Scientist: The target is Methanogenesis regulatory protein FilR1 middle domain-containing protein: MTRNKEHVEHYNTISKDIKFVSNSVIRLRILKELYEKPSNMKELTCVTDLSYSYVSSILSDLESRNMVCRKSNRFYLETSLKLQIENMIDFAILINLLEEIFNIVEGHVVDMLPNESIMEFHLLQDSVLMESDGINADMLDNVMEANLREADRACCILPVYSNILNGALNGLAENGNYVELRVSENLYGIYDENSKARYISAFKGRNNFLLIVTNRAMILGFFRDDGIFDKNRILISTGDDSLKWANNAFGYFKKN
The starting nanobody binder, numbered sequentially rather than by antibody convention: EVQLLESGGGLVQPGGSLRLSCAASGFTFSRGYSSWVRQAPGKGPEWVSGIISPMPIQYYADSVKGRFTISRDNSKNTLYLQMNSLRAEDTAVYYCARRERGFKHSSVRYRGQGTLVTVSS

The two are predicted to dock like this:
Amino acid sequence: MTRNKEHVEHYNTISKDIKFVSNSVIRLRILKELYEKPSNMKELTCVTDLSYSYVSSILSDLESRNMVCRKSNRFYLETSLKLQIENMIDFAILINLLEEIFNIVEGHVVDMLPNESIMEFHLLQDSVLMESDGINADMLDNVMEANLREADRACCILPVYSNILNGALNGLAENGNYVELRVSENLYGIYDENSKARYISAFKGRNNFLLIVTNRAMILGFFRDDGIFDKNRILISTGDDSLKWANNAFGYFKKN
Amino acid sequence: EVQLLESGGGLVQPGGSLRLSCAASGFTFSRGYSSWVRQAPGKGPEWVSGIISPMPIQYYADSVKGRFTISRDNSKNTLYLQMNSLRAEDTAVYYCARRERGFKHSSVRYRGQGTLVTVSS
């Protein structure tokens, strides 16, 4: 992933509107509501729990900047602002998510994700960080086994091997379900010898990530910066946006 | 301020049952990940069970599967661990644990002071 001077210059070109919109939490709340649907004063004061005069003042300022227009008794976002608001919402979601999941990001290798998956990371907003701090790192194996037992299909990126994981995947495959594994090249031999999955391929590189996506859940884990896989921290979700992200990430992930 | 208070421990015979409670303030169990961790004398912490809310999924260590049940009561903001068929090796101090947002670019894992469970004849 690379930033260059051209991307910074594009960002600066739009930054006046971004700064104006983002400088006020209240303004952003009103814009978010108008993004979802055109609204009248009653609806805006109710949803925001703000006074009529305060909301009216904000809308007047937005109108004077050609960001909002009034038609009859309803306020509409100008079309050009919708693209800006959508991206700002996604960025706000990402920032909130990163603060909640800080411990799986800080000191970990997260830049091995596909570039497209990094750009869509806000879709993981409903994911939950699970942690253990015990000398027994069985949490990951038990979580993987439980979710695979409940699954009708699985697509996996596997930088690790365990007998519990392999047993769960084999149980799924033996029942005739779709199981596709993309495994670290150093683990290909053990998976090829011991797996009943129909589709097994290898990927190159160290410090990749763990991804398990089923029809019901996704599980995501990372290596620490010291090159050791962190079995004590995972992201998990059953939400539609997270499953979309995980299925896309599996599809974007390049086999070598 | 986040606080967790465990209770319900005590002395019980092998095969017996106990229900642990963890009352919370400063957050709600209705969202996020919460867990039970135990520490036997002279050993390190051991993850026992976890629950992700509002998802209906609970997770258990192999050593407690089929014997322990994690649950929550949102109206009382309390996390529970029902422990059945207790064994001597279940003797430990039990803690409930929770992650919440901390100071700027951090999150903090909280646990209470624990409740002692002793399983002996």

Colleague: All structures and binding outcomes here are predictions, untested by experiment.

Scientist: Binder Tyr33 rests on target Met130, while binder Arg101 hydrogen-bonds to target Asn96 and salt-bridges Glu99. Does Tyr33Trp + Arg101Pro give better affinity?

Colleague: No, far poorer predicted affinity. No reliable pose emerges, so neither substitution can be singled out.

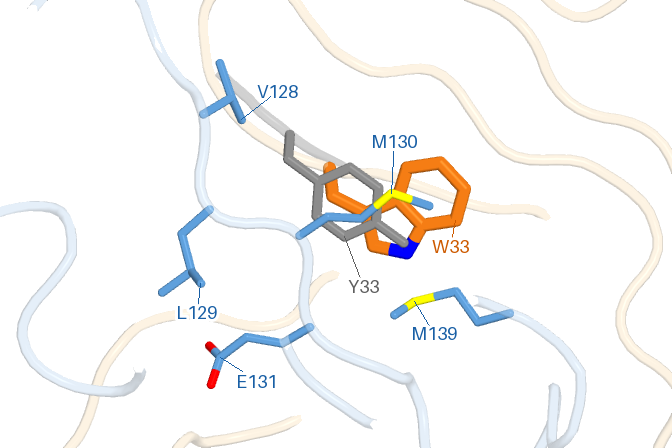
Tyr33Trp near target Met130 and Met139, with the old side chain gray, the new orange and target residues blue. Only one of the repeated predictions is pictured each time, with dashes for its possible hydrogen bonds; a bond that most other predictions lack is treated as absent in the text.

Scientist: Binder Arg109 pairs with target Asp133, as binder Arg101 does with target Glu99. How's binding affected by Arg101Trp + Arg109Thr?

Colleague: Very negatively, in the prediction. The mutant finds no convincing placement, perhaps because it gives up both charges facing acidic residues.

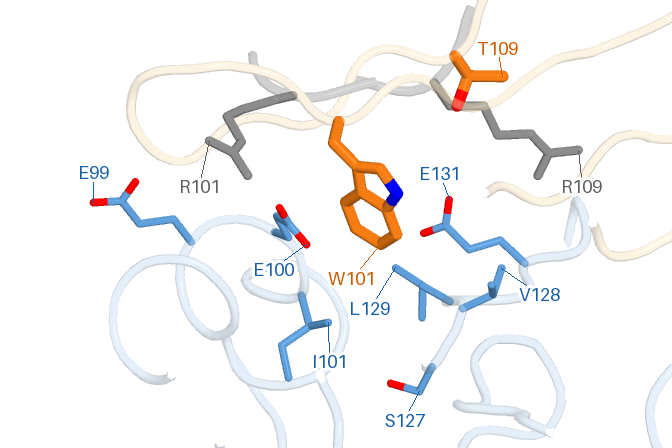
Arg101Trp + Arg109Thr near target Glu99, Glu100 and Glu131.

Scientist: Tell me whether Tyr33Trp alone, beside target Met130, affects binding.

Colleague: It seems to: predicted binding weakens. Tryptophan also reaches target Met139, but the binder shifts and its Tyr59 leaves target Met130 and Ile236. The larger ring may disturb neighboring packing.

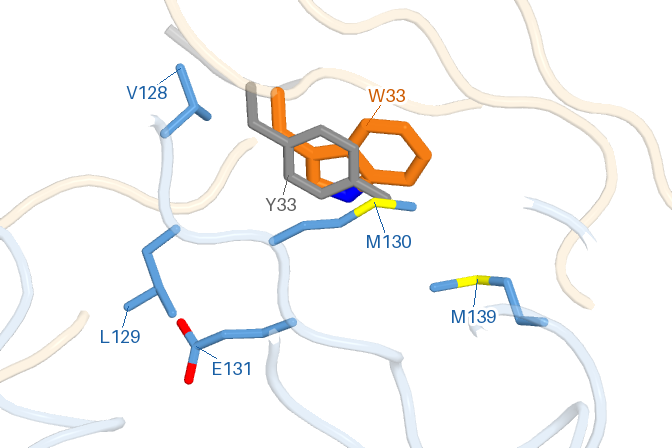
Tyr33Trp beside target Val128, Met130 and Met139.

Scientist: Binder Met55, in CDR2, lies against target Ser237 and Thr238. Does Met55Lys tighten or loosen the modelled complex?

Colleague: It tightens it, and this becomes the working design. In a shifted pose, lysine hydrogen-bonds to target Thr238 and salt-bridges Asp240. It probably suits this spot because its long chain preserves packing while its positive tip meets an acid.

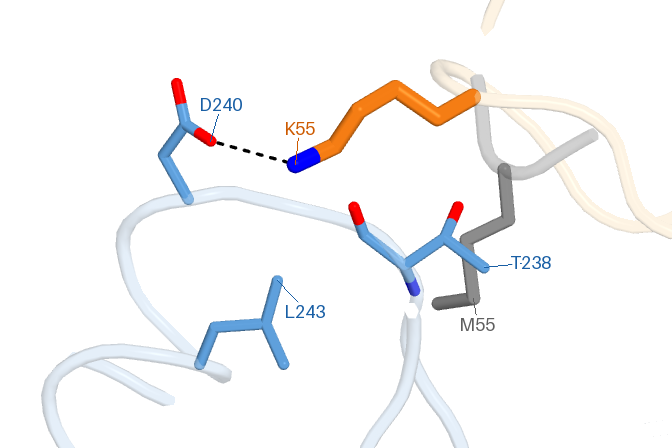
Met55Lys near target Thr238 and Asp240, with the old binder overlaid on the new pose.

Scientist: What would you anticipate from Lys55Ile + Tyr59Lys + Arg101Thr + Lys104Gly? Besides that new lysine, it replaces Tyr59, against target Met130, Val143, Ala146 and Asn147. Binder Arg101 touches target Asn96, Glu99 and Glu100, and binder Lys104 grazes Glu99.

Colleague: A steep decline in predicted binding. There is no dependable pose to inspect, though losing the salt bridge and the aromatic packing could both matter.

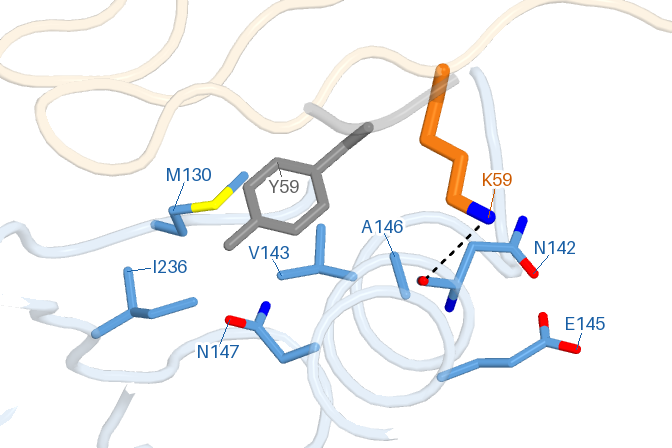
Tyr59Lys near target Val143, Ala146 and Asn147.

Scientist: Binder Ile57 leans on target Arg216 and Thr238, with binder Arg101 still at target Asn96. Does Ile57Ala + Arg101Pro improve affinity?

Colleague: No, predicted affinity is about equal, so the working design stays. Alanine only brushes target Asn147, proline meets target Asp126, and the repositioned binder pairs its Gly102 backbone with that of target Ser127. Gains may offset lost packing.

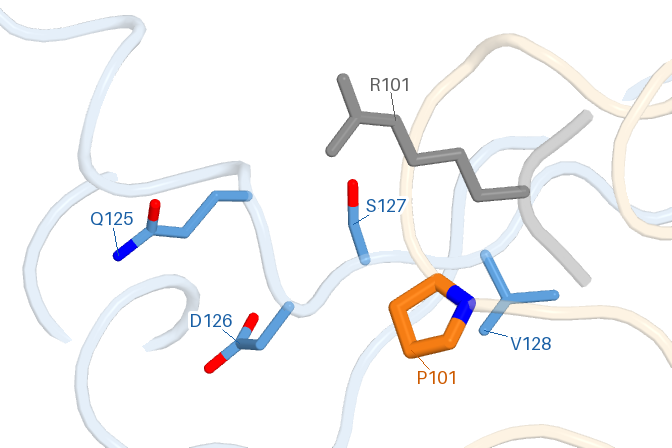
Arg101Pro near target Asp126 and Ser127, with the old binder overlaid on the new pose.

Scientist: Next to that arginine in CDR3, Gly102 has no stable contact. How's binding affected by Arg101Pro + Gly102Val?

Colleague: Positively, the model predicts, and both are kept. The pose moves, and proline again meets target Asp126. Valine nestles against target Glu100, Ile101 and Gln125, making backbone hydrogen bonds with Gln125 and Ser127. Both new residues restrict backbone motion, which may hold the loop in a shape suited to pairing.

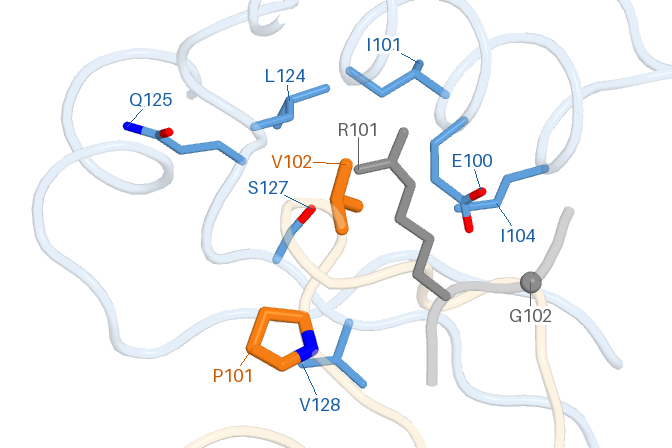
Arg101Pro + Gly102Val near target Ile101, Gln125 and Ser127, with the old binder overlaid on the new pose.

Scientist: Tell me whether Ser34Asn + Ile52Leu + Phe103Gly + Ser107Thr affects binding. Ser34 has no steady partner, the isoleucine touches target Val128 and Thr238, the phenylalanine holds target Gln125, and binder Ser107 hydrogen-bonds to target Glu100.

Colleague: It seems to: predicted binding improves, and all four carry forward. Leucine fits against target Val128, Ile236 and Ser237, and the glycine backbone bonds to target Asn96 and Glu100. Asparagine stays unengaged and threonine makes only glancing contact, while binder His105 and Ser106 pick up target Glu100. Glycine may let the loop turn toward that acid, but individual contributions are unresolved.

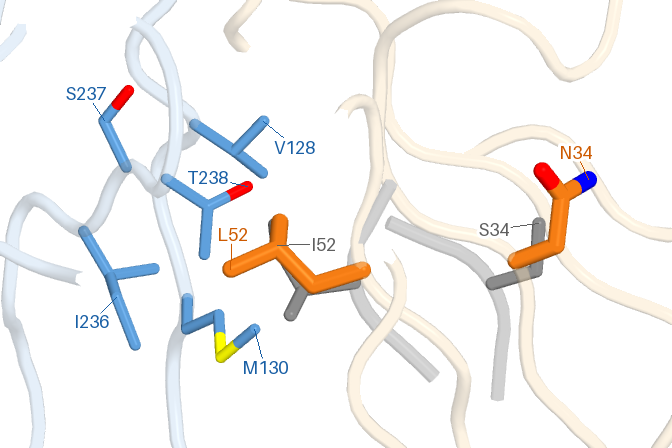
Ile52Leu + Ser34Asn, shown with target Val128, Ile236 and Ser237.

Scientist: Binder Arg109 now salt-bridges target Glu131. Does Arg109Leu tighten or loosen the complex?

Colleague: Neither; modelled binding is about the same, and arginine stays. Leucine makes no lasting contact. The bridge may be dispensable because binder Arg99 also pairs with that glutamate.

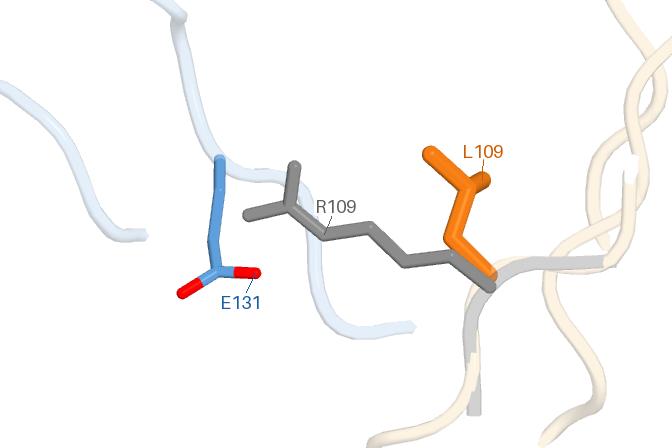
Arg109Leu near target Glu131.

Scientist: The backbone of binder Pro56 hydrogen-bonds to target Arg216. What would you anticipate from Pro56Gly?

Colleague: A decline in predicted binding. That bond disappears, along with the bridge from binder Lys55 to target Asp240. Proline's rigidity probably keeps CDR2 aligned in a way flexible glycine cannot.

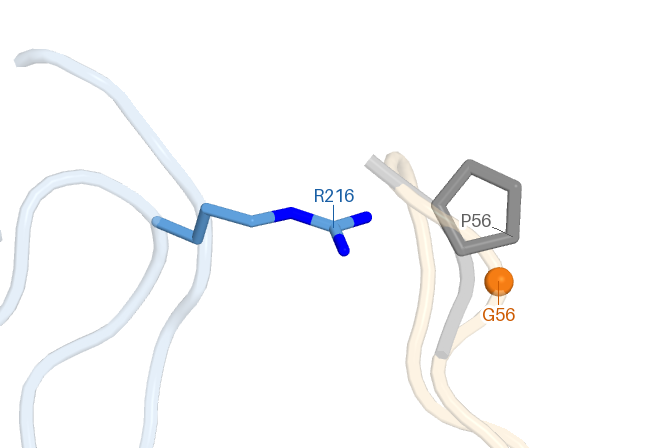
Pro56Gly near target Arg216.

Scientist: Binder Leu52 sits against target Val128, Ile236 and Ser237. Does Leu52Ala give better affinity than the working design?

Colleague: No, poorer computed affinity. Alanine merely skims target Ile236 and Thr238, and seems too short to cover this largely hydrophobic patch.

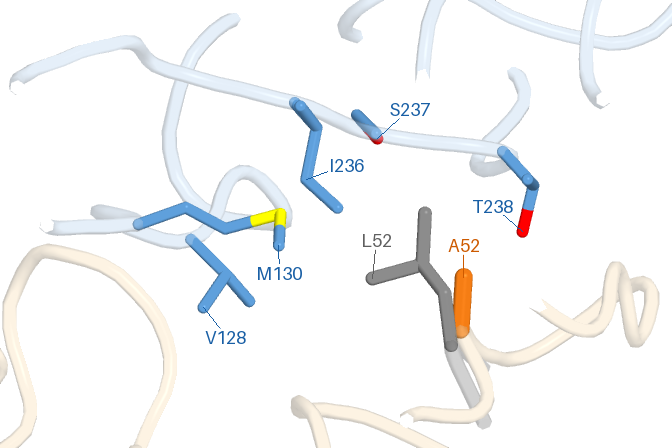
Leu52Ala near target Val128, Ile236 and Thr238.

Scientist: How's binding affected by Pro54Ile + Tyr59Arg + Arg99Lys + Pro101Ser? On the target, the first proline touches Thr238 and Gly239, the tyrosine the helix around Ala146, the arginine Val128, Leu129 and Glu131, and the second proline Asp126.

Colleague: Very negatively, by prediction, with no trustworthy pose. Both mutants placing a positive charge at binder position 59 fare badly, suggesting that the helix prefers an aromatic ring, although neither isolates that substitution.

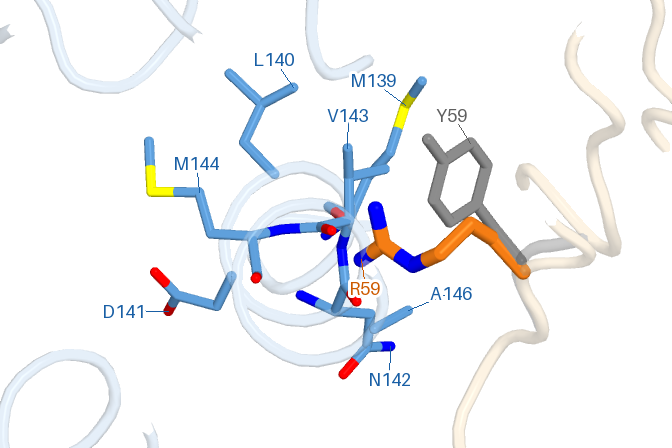
Tyr59Arg near target Val143 and Ala146, with the mutant overlaid on the earlier design's pose.

Scientist: Tell me whether Pro54Glu + Ile57Ala + Thr107Ser + Arg109Leu affects binding. Binder Pro54 and Ile57 both contact target Thr238, the threonine grazes target Ile104 and Leu129, and the arginine pairs with target Glu131.

Colleague: It seems to: modelled binding weakens. Glutamate and leucine find no steady partner, and alanine hardly reaches target Asn147. The serine backbone bonds to target Glu100, but binder Val102 loses some packing. Since Arg109Leu alone is neutral, lost CDR2 contacts are a plausible cause.

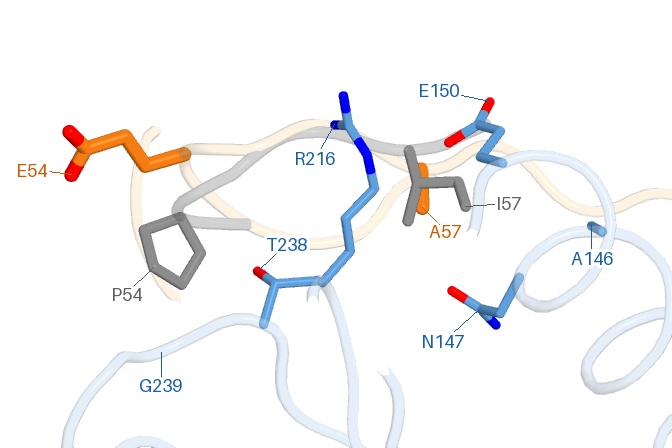
Ile57Ala + Pro54Glu near target Asn147, Thr238 and Gly239.

Scientist: Does Ile57Asn alone, replacing that contact with target Thr238, tighten or loosen the modelled complex?

Colleague: It loosens it, even though asparagine hydrogen-bonds to target Asn147 and Arg216. Polar groups must shed water to pair, so those bonds may not repay the lost nonpolar packing.

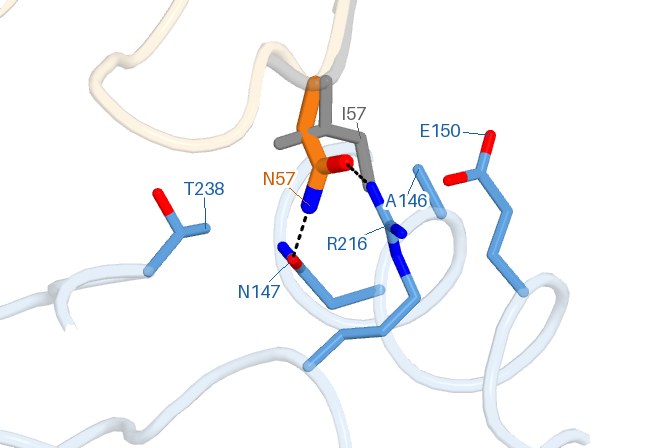
Ile57Asn near target Asn147, Arg216 and Thr238.

Scientist: Binder Gly32, in CDR1, just brushes target Val128. What would you anticipate from Gly32Trp?

Colleague: A large decline in predicted binding. Tryptophan scarcely engages target Asp126 and Val128, while binder Leu52, Pro54 and His105 lose contacts. Its bulk may unsettle the neighboring loops.

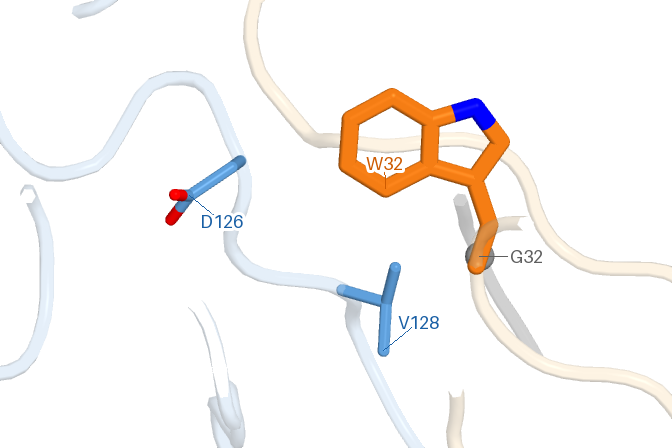
Gly32Trp near target Asp126 and Val128.

Scientist: Which design comes out best overall?

Colleague: The one carrying Ser34Asn + Ile52Leu + Met55Lys + Arg101Pro + Gly102Val + Phe103Gly + Ser107Thr, predicted to bind far better than the start: EVQLLESGGGLVQPGGSLRLSCAASGFTFSRGYNSWVRQAPGKGPEWVSGILSPKPIQYYADSVKGRFTISRDNSKNTLYLQMNSLRAEDTAVYYCARREPVGKHSTVRYRGQGTLVTVSS

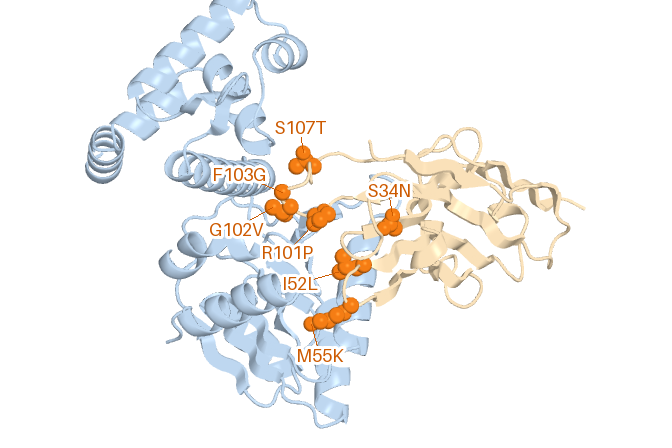
The final complex, with the target pale blue, the binder pale orange and side chains differing from the start as orange spheres.

Scientist: So what does this target want from a binder?

Colleague: In CDR2, the predictions favor a sizeable hydrophobic residue, Leu52, against target Val128 and Ile236, and a positive one, Lys55, facing target Asp240. Rigid Pro56 and nonpolar Ile57 appear to support that loop. Binder Tyr33 and Tyr59 supply aromatic packing, and binder Arg99 pairs with target Glu131.

In CDR3, they favor Pro101, Val102 and Gly103, introduced in combinations, with the loop's backbone bonding to target Ser127, Asn96 and Glu100. They disfavor tryptophan at binder positions 32 and 33, shrinking 52, glycine at 56, trading packing for hydrogen bonds at 57 and, less certainly, a positive charge at 59.